The most distinctive residue of this site is a valine, a greasy side chain exposed on a strand whose surroundings are mostly polar and charged. It belongs to the MD-2-related lipid-recognition domain-containing protein from Linnemannia, the target of a 73-residue minibinder that was altered step by step. The structures and binding effects described here, though plausible, are computed predictions only; nothing was measured, and whether any of these designs binds is unknown.

Target sequence: MKFAASIGILASAALSLVSAQGGTYTDLIDYATSSQYHVTSATVSPYPMCINKTACLTLTGTLLEPIIEDSSYTISGRLFNRVGRLVYSDDNIDLCKLLADSGTPCPIAPGPLTLNLCRLVKPNAPPLWAVVWIFAAVNGDGTPIFRLETNGTIVAKTCP

Starting design: MSRIREIKYIGEYRIEIEVTKNEKGKLRVELELYDKDGRYLDYRDYGISLKMSKENFNRFLSYVIEDMLERAA

A model of the two together, with the target as the first chain:
């Protein structure tokens, strides 16, 4: 009698290979003393980010006031340190459209909230340079939602 | 593209504000904080909806300026 015990082992190996894709950056600094969204966890993936590929900021935390229409999201990059030369900008992203496209339409009620904010890394990103990446959002009523910064990260020029 | 620049003095701090509006109606606000000795202490930039009322824009500036000053203290 022949048993397929080897099939179970191969399936486990295949799952391990799938889970080995890309790294995750976790050392973001919450750079807002007061904000509408109290962030408890922030990550960027894949790490390193890669030119012409989508990268996602994933946030968990508690929203103190609703996120409403006309909210804005901006991604900036400064060379070497947080006061360095501005070398990347993805400005005035319609936050509510981005959230609606991912299944979380505005208005978003206060309470526990997970955000998954994905954007194409534009081809003008400076590859292989240490850049402070800045992720910031402003509510439609003018109150800041969050501001998060990396510490000297690199964007890959060529993506596998 | 249009550009507006303003300087505010609050206590011994100087805050430089630059607002840029491009032809596609996108608004960007940059804030720079300096101390009395001219040391560059903080930088903030935000994208702002063009639909934001003048009242809400001023509320935004006050909120961010207060936050920058609290962090610098």
């Amino acid at each position: 009698m022949k048993f397929a015990a080897s099939i179970g082992i191969l399936a486990s190996a295949a799952l391990s290979l799938v889970s080995a894709q890309g790294g995750t950056y976790t050392d973001l600094i919450d750079y807002a003393t007061s904000s509408q969204y109290h962030v408890t966890s922030a990550t960027v993936s894949p790490y390193p980010m890669c030119i012409n590929k989508t990268a996602c900021l994933t946030l968990t935390g508690t929203l103190l006031e609703p996120i409403i229409e006309d909210s804005s999201y901006t991604i900036s990059g400064r060379l070497f340190n947080r006061v360095g030369r501005l070398v990347y900008s993805d400005d005035n992203i319609d936050l509510c459209k981005l959230l609606a496209d991912s299944g979380t339409p505005c208005p978003i009620a206060p309470g526990p909230l997970t955000l998954n904010l994905c954007r194409l890394v534009k081809p003008n990103a400076p590859p292989l340079w240490a850049v402070v990446w800045i992720f910031a959002a402003v509510n439609g009523d003018g109150t800041p939602i969050f501001r998060l910064e990396t510490n000297g990260t690199i964007v890959a020029k060529t993506c596998p | 593209m249009s550009r507006i620049r303003e300087i505010k003095y609050i206590g011994e701090y100087r805050i430089e504000i630059e607002v840029t509006k491009n032809e596609k109606g996108k608004l960007r606000v940059e804030l720079e904080l300096y101390d009395k000795d001219g040391r560059y202490l903080d930088y903030r930039d935000y994208g702002i909806s063009l639909k934001m009322s003048k009242e809400n824009f001023n509320r935004f500036l006050s909120y961010v300026i207060e936050d920058m000053l609290e962090r610098a203290a």

The valine is target Val138. In the starting model, binder Tyr46 and Ile48 on strand 4 and Phe60 on the single helix all lay against it, with target Ala136 beside Tyr46. Charge surrounded this patch. The target's acids included Asp70, Asp91, Asp141 and Glu149, and its bases included Arg78, Arg82 and Arg147. Binder Arg28 paired with target Asp91, and binder Arg59 with target Asp141. Each trial below was made from, and compared with, the best design so far.

Trial 1 made the replacement Asn22→Arg, on strand 2 of the binder. Flag on Asn22→Arg: possible affinity gain, predicted to be large. Asn22 had held no lasting contact with the target, whereas Arg22 formed a salt bridge with target Asp91. The likely reason is charge, since a positive side chain suits an acidic neighbor. Elsewhere, binder Asp45 lost its salt bridge with target Arg147, while Lys26 gained a hydrogen bond to the backbone of target Ile93. Arg22 was carried forward.

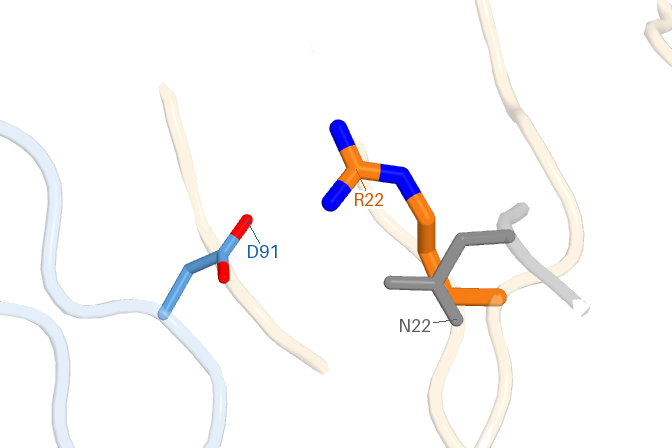
Close-up of Asn22→Arg beside target Asp91, with the old side chain in gray, the new one in orange and the target residue in blue. Dashes in these pictures mark polar contacts in a single prediction; the text counts only contacts that most of the models share.

Trial 2 made the replacement Arg71→Lys, near the end of the binder's helix. Against the target, Arg71→Lys was predicted to make for a worse binder. Arg71 had lain against target Tyr31 and Arg82 and paired with target Glu149, despite the like charges of Arg82 and Arg147 nearby. Lys71 kept Tyr31 and Glu149 but lost its contact with Arg82. Lysine keeps the charge but lacks arginine's broad, flat end, which may explain the loss. Arg71 stayed.

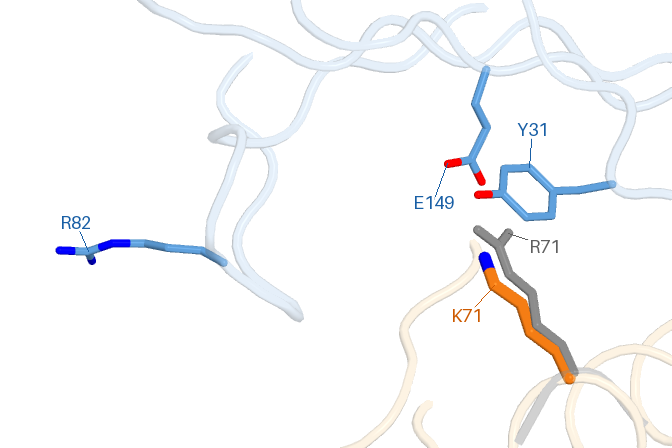
Close-up of Arg71→Lys with target Tyr31, Arg82 and Glu149.

Trial 3 made the replacement Tyr46→Phe, in the middle of strand 4. Under Tyr46→Phe, the interface with the target was predicted to become much weaker. Both rings lay against target Ala136 and Val138, so the greasy contact survived. The edit itself removed only a hydroxyl, and its loss may matter, but the model showed no direct bond from that group to the target. Backbone hydrogen bonds from binder Ser49 and Phe60 also disappeared. The contacts leave the size of the effect largely unexplained, and Tyr46 was kept.

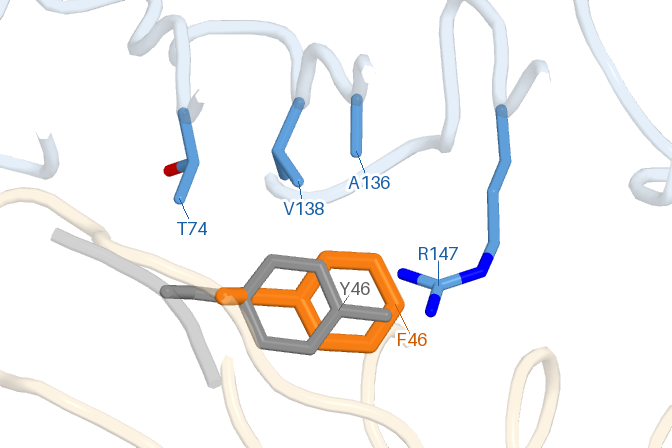
Close-up of Tyr46→Phe with target Thr74, Ala136, Val138 and Arg147.

Trial 4 made the replacement Asn56→His, early in the helix. Relative to the best design so far, Asn56→His probably binds worse, according to the prediction. Asn56 had rested on target Asp141, and His56 did the same. The differences lay further off: binder Asp42 lost its salt bridge with target Arg82, Tyr43 moved from target Arg78 to Leu86, and Phe60 lost a backbone bond to Gly142. Nothing at position 56 itself accounts for the result. The design went on with Asn56.

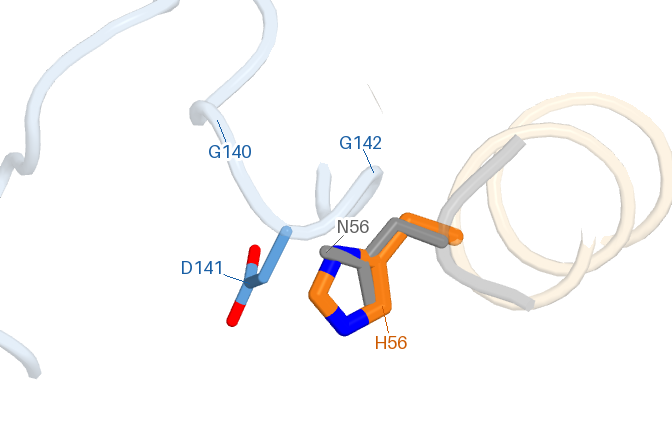
Close-up of Asn56→His with target Gly140, Asp141 and Gly142.

Trial 5 made the replacement Lys51→Gly, in the loop between strand 4 and the helix. In the Lys51→Gly variant, recognition of the target was predicted to be poorer than in the best design so far. Lys51 had lain along target Asp70; Gly51, with no side chain to offer, only grazed it. Losing a positive group beside an acid is the probable cause. Binder Ser49 gained a hydrogen bond to the same Asp70, evidently without making up the difference. Lys51 remained in place.

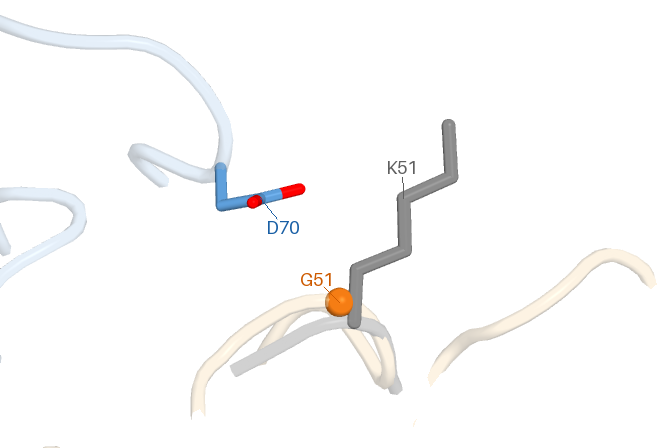
Close-up of Lys51→Gly with target Asp70.

Trial 6 made the replacement Tyr43→Trp, toward the start of strand 4. Flag on Tyr43→Trp: possible affinity loss, predicted to be large. Tyr43 had rested on target Arg78. Trp43 turned up against target Leu86 instead, and a backbone hydrogen bond from binder Ser49 to target Ser72 was lost. Both side chains are aromatic, so the larger size of tryptophan is the likelier problem than any change in character. Tyr43 was retained.

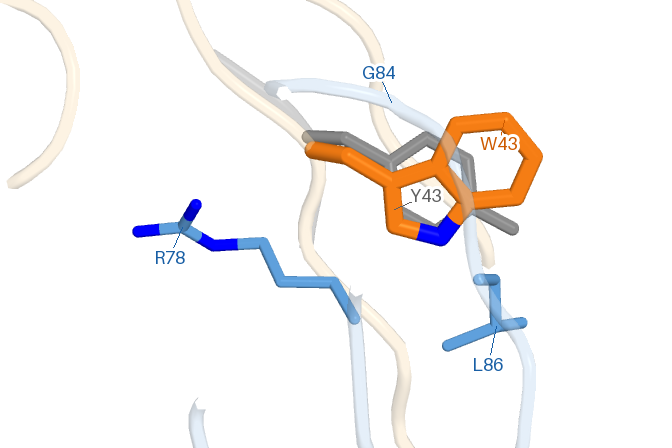
Close-up of Tyr43→Trp with target Arg78, Gly84 and Leu86.

Trial 7 made the replacement Asp67→Arg, on the later part of the helix. Against the target, Asp67→Arg was predicted to make for a far worse binder. Asp67 had only brushed target Ala32 and Thr33, while Arg67 settled more firmly on Thr33. More contact therefore did not mean a better prediction. The replacement was both much larger and opposite in charge, and either change could be to blame. Asp67 was kept.

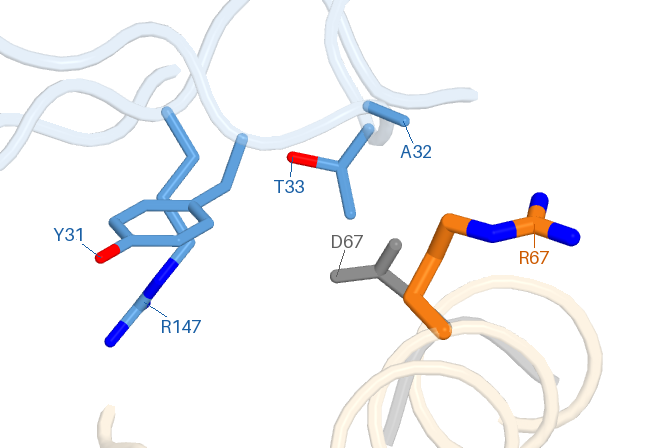
Close-up of Asp67→Arg with target Tyr31, Ala32, Thr33 and Arg147.

Trial 8 made the replacement Ser49→Thr, late in strand 4. Under Ser49→Thr, the interface with the target was predicted to become weaker. Ser49 had lain against target Asp70, with its backbone bonded to target Ser72. Thr49 kept the backbone bond but lost the contact with Asp70. Both residues carry a hydroxyl, so the added methyl group may simply have been too bulky here. Hydrogen bonds to target Asn92 were also rearranged, some lost and others gained around it. Ser49 stayed.

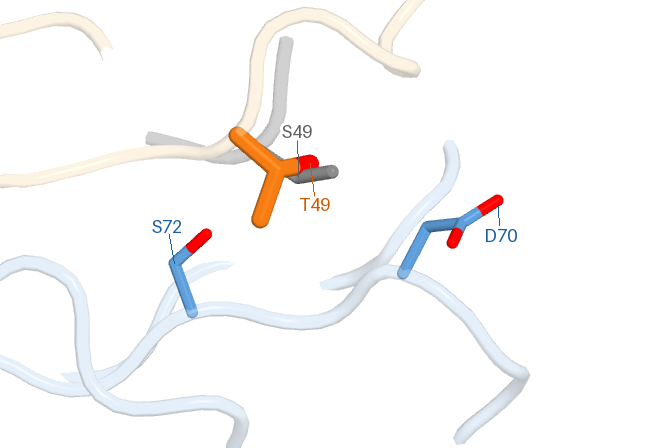
Close-up of Ser49→Thr with target Asp70 and Ser72.

Trial 9 made the replacement Phe60→Gln, on the helix face turned toward the target. Relative to the best design so far, Phe60→Gln probably binds far worse, as predicted. Phe60 had covered target Val138 and Gly142 and shared a backbone hydrogen bond with Gly142. Gln60 could not be placed with any certainty. A polar side chain is a poor substitute for an aromatic ring against valine, which plausibly explains the drop. The design kept Phe60.

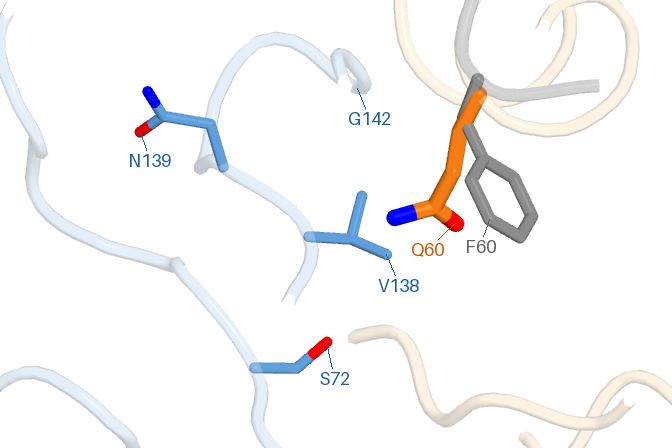
Close-up of Phe60→Gln with target Ser72, Val138, Asn139 and Gly142.

Trial 10 made the replacement Ile48→Met, on strand 4 beside the greasy patch. In the Ile48→Met variant, recognition of the target was predicted to be far poorer than in the best design so far. Ile48 had lain against target Val138. Met48 lost that contact, although its backbone now bonded to target Asn92, and neighboring Ser49 let go of Asp70 and Ser72. Both side chains are hydrophobic, so the difference probably lies in shape: methionine is longer and more flexible. Ile48 was restored.

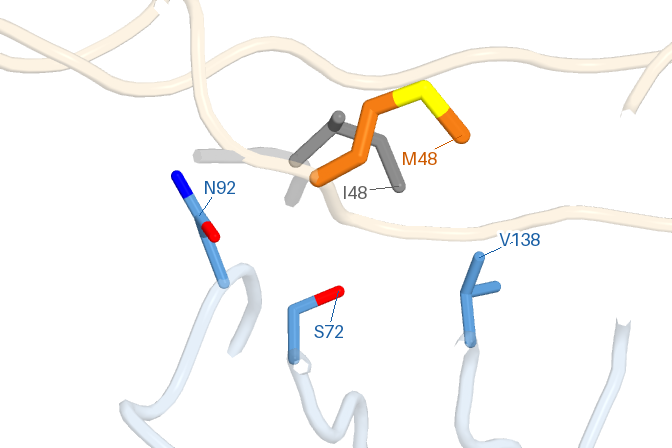
Close-up of Ile48→Met with target Ser72, Asn92 and Val138.

Trial 11 made the replacement Arg22→Asp, returning to the strand 2 position altered in trial 1. Flag on Arg22→Asp: possible affinity loss, predicted to be large. The salt bridge with target Asp91 vanished, Asp22 found no lasting partner, and the binder shifted on the target. Placing a negative charge near another is a sufficient explanation in principle, though the shift disturbed contacts elsewhere as well. Arg22 remained in the best design so far.

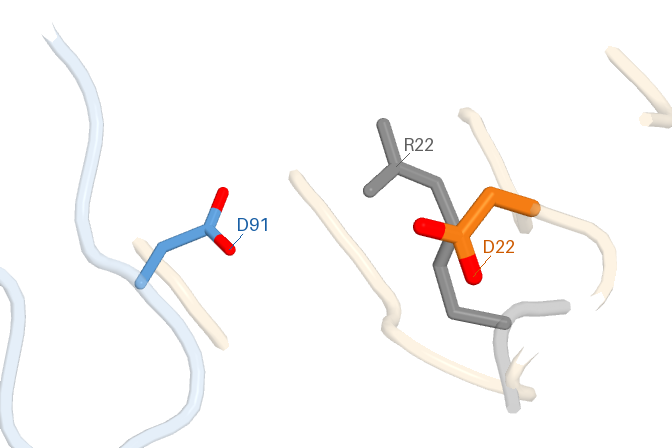
Close-up of Arg22→Asp with target Asp91.

Trial 12 made the replacement Ile15→Leu, also on strand 2 but away from the target. Against the target, Ile15→Leu was predicted to make for a worse binder. Neither side chain had a lasting contact with the target, so any effect must be indirect. The two are equal in size but branch differently, and a slight change in how the binder packs internally is possible. The contacts cannot confirm it; they show only small changes elsewhere, including the loss of the Ser49 backbone bond to target Ser72. Ile15 was kept.

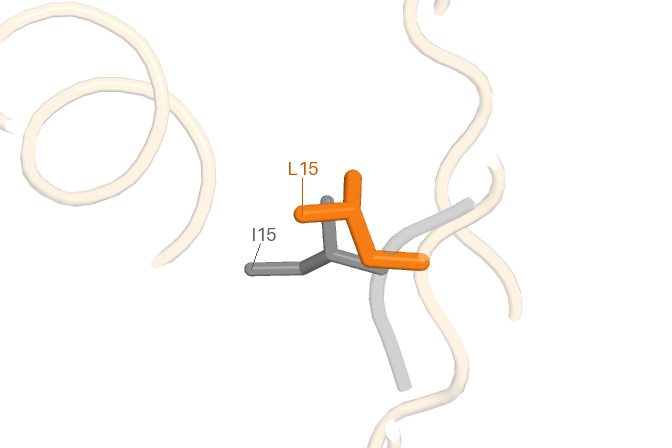
Close-up of Ile15→Leu, with no target residue near enough to be drawn.

Trial 13 made the replacement Arg71→Asp, at the helix position already tried with lysine. Under Arg71→Asp, the interface with the target was predicted to become much weaker. Asp71 formed a salt bridge with target Arg82, but the contact with Tyr31 and the pairing with Glu149 were both gone. Aspartate is much shorter and has the wrong charge for Glu149, so one new pairing apparently did not repay the losses. Arg71 stayed.

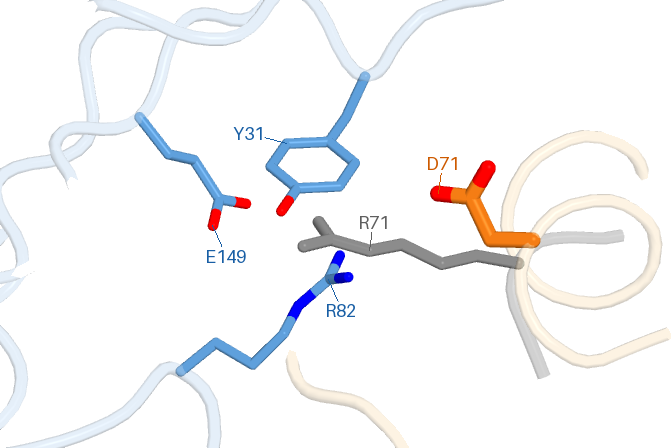
Close-up of Arg71→Asp with target Tyr31, Arg82 and Glu149.

Trial 14 made the replacement Arg59→His, one helix position before Phe60. Relative to the best design so far, Arg59→His probably binds far worse, by the same kind of prediction. The side chain of Arg59 had bonded to the backbone of target Asp141; His59 merely skimmed Gly142. Histidine is shorter and usually less charged, which would fit the loss. Binder Phe60 also gave up its backbone bond to Gly142, and Asp42 its salt bridge with Arg82. Arg59 was retained.

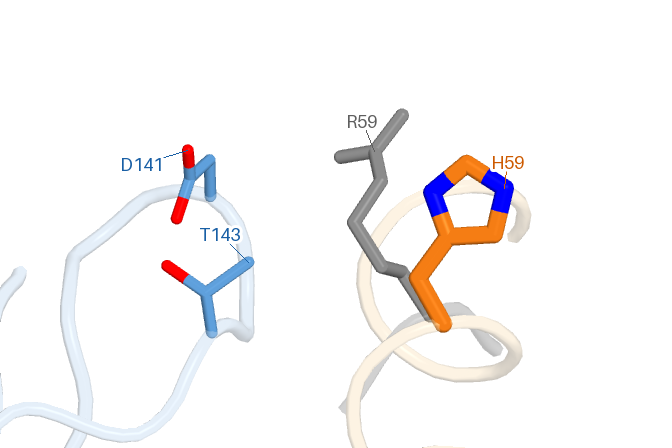
Close-up of Arg59→His with target Asp141 and Thr143.

Trial 15 made the replacement Asp67→Trp, at the position earlier tried with arginine. In the Asp67→Trp variant, recognition of the target was predicted to be far poorer than in the best design so far. The light touch of Asp67 on target Ala32 and Thr33 gave way to a tryptophan with no reliable placement. Like arginine, tryptophan is far bulkier than aspartate and lacks its negative charge, so the two trials agree without separating size from charge. Asp67 stayed.

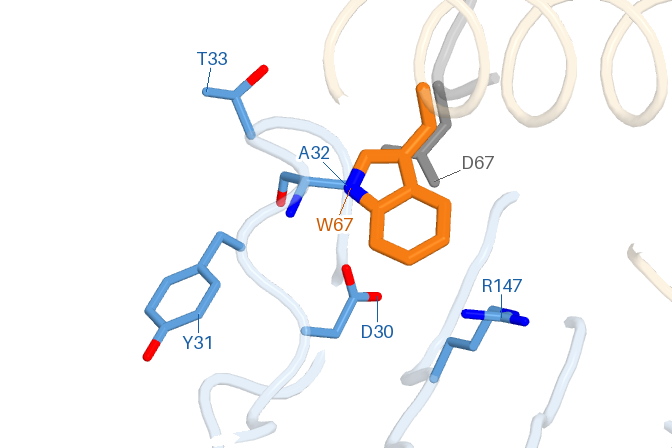
Close-up of Asp67→Trp with target Asp30, Tyr31, Ala32, Thr33 and Arg147.

Trial 16 made the replacement Asp45→Leu, on strand 4 next to Tyr46. Flag on Asp45→Leu: possible affinity gain, predicted to be clear. Asp45 had a hydrogen bond to target Ser76 and a salt bridge with target Arg78. Leu45 gave up both and instead lay across target Thr74, Leu86, Ser89 and Asp91. Hydrophobic contact with Leu86 probably helped, and an acid was removed from the neighborhood of Asp91. Binder Tyr43 also moved from Arg78 to Gly84 and Leu86. Leu45 was carried forward alongside Arg22.

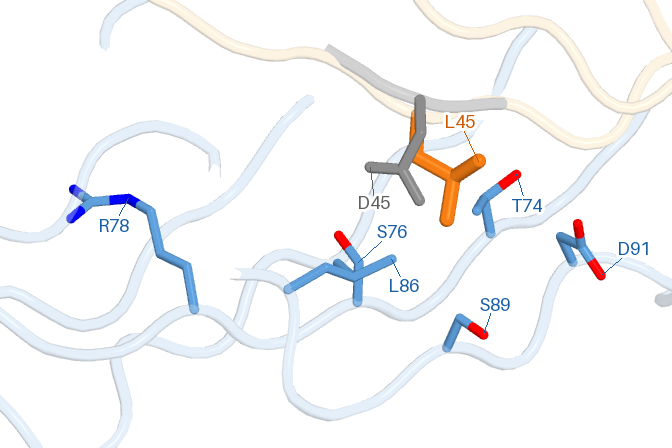
Close-up of Asp45→Leu with target Thr74, Ser76, Arg78, Leu86, Ser89 and Asp91.

Trial 17 made the replacement Gly47→Asp, on strand 4 between Tyr46 and Ile48. Against the target, Gly47→Asp was predicted to make for a far worse binder. The backbone at this position bonded to target Ser72 and Thr74 both before and after. What changed was the side chain, which now pressed against target Asp91. Repulsion between two acids is the simplest explanation. Gly47 was kept.

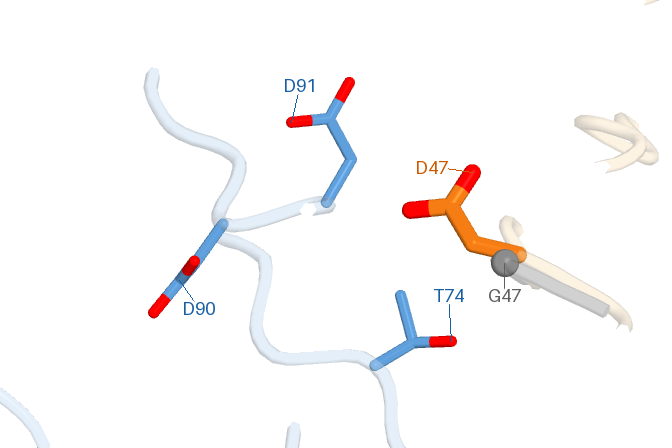
Close-up of Gly47→Asp with target Thr74, Asp90 and Asp91.

Trial 18 made the replacement Leu41→Gln, at the beginning of strand 4. Under Leu41→Gln, the interface with the target was predicted to become neither stronger nor weaker. Leu41 had just reached target Val83, and Gln41 just reached Val83 and Arg82. With so little contact either way, a change in polarity would be expected to count for little. Leu41 remained.

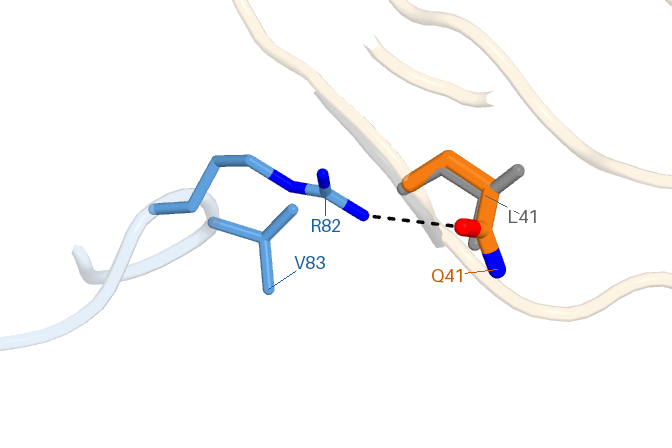
Close-up of Leu41→Gln with target Arg82 and Val83.

The overall best was therefore the design from trial 16, carrying Asn22→Arg and Asp45→Leu, and it was predicted to bind far better than the starting design.

Final design: MSRIREIKYIGEYRIEIEVTKREKGKLRVELELYDKDGRYLDYRLYGISLKMSKENFNRFLSYVIEDMLERAA

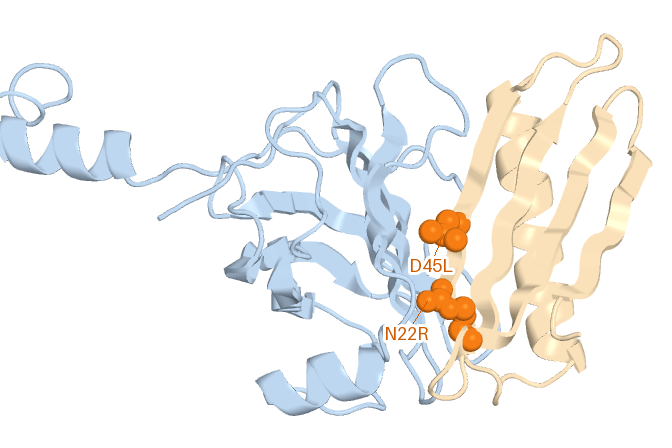
The whole final complex, with the target in pale blue, the binder in pale orange and the side chains that differ from the start as orange spheres.

Taken together, the predictions favored a binder that covers the target's greasy patch and answers its acids with positive charge. Around target Val138, they favored Tyr46, Ile48 and Phe60; phenylalanine, methionine and glutamine, respectively, all fared far worse, so hydrophobic character alone was not enough. Near target Asp91, position 22 called for a positive side chain, since arginine outranked both asparagine and aspartate, while position 47 was better left as glycine than given an acid. Position 45 favored leucine over aspartate, reaching toward target Leu86.

On the helix, arginine was preferred at position 59 near target Asp141, and at position 71, where it met Tyr31 and Glu149 better than lysine or aspartate did. Position 67 favored the small, acidic aspartate over two bulky replacements, though whether size or charge decided this is unsettled. Beside target Asp70, lysine at 51 and the compact serine at 49 were preferred, and Tyr43 did better than a larger tryptophan. Asn56 and Ile15 were also best left alone, for reasons the contacts do not show, while position 41 seemed tolerant. The things to avoid, on these predictions, are acids facing Asp91, polar side chains against Val138, and added bulk where the fit is already close.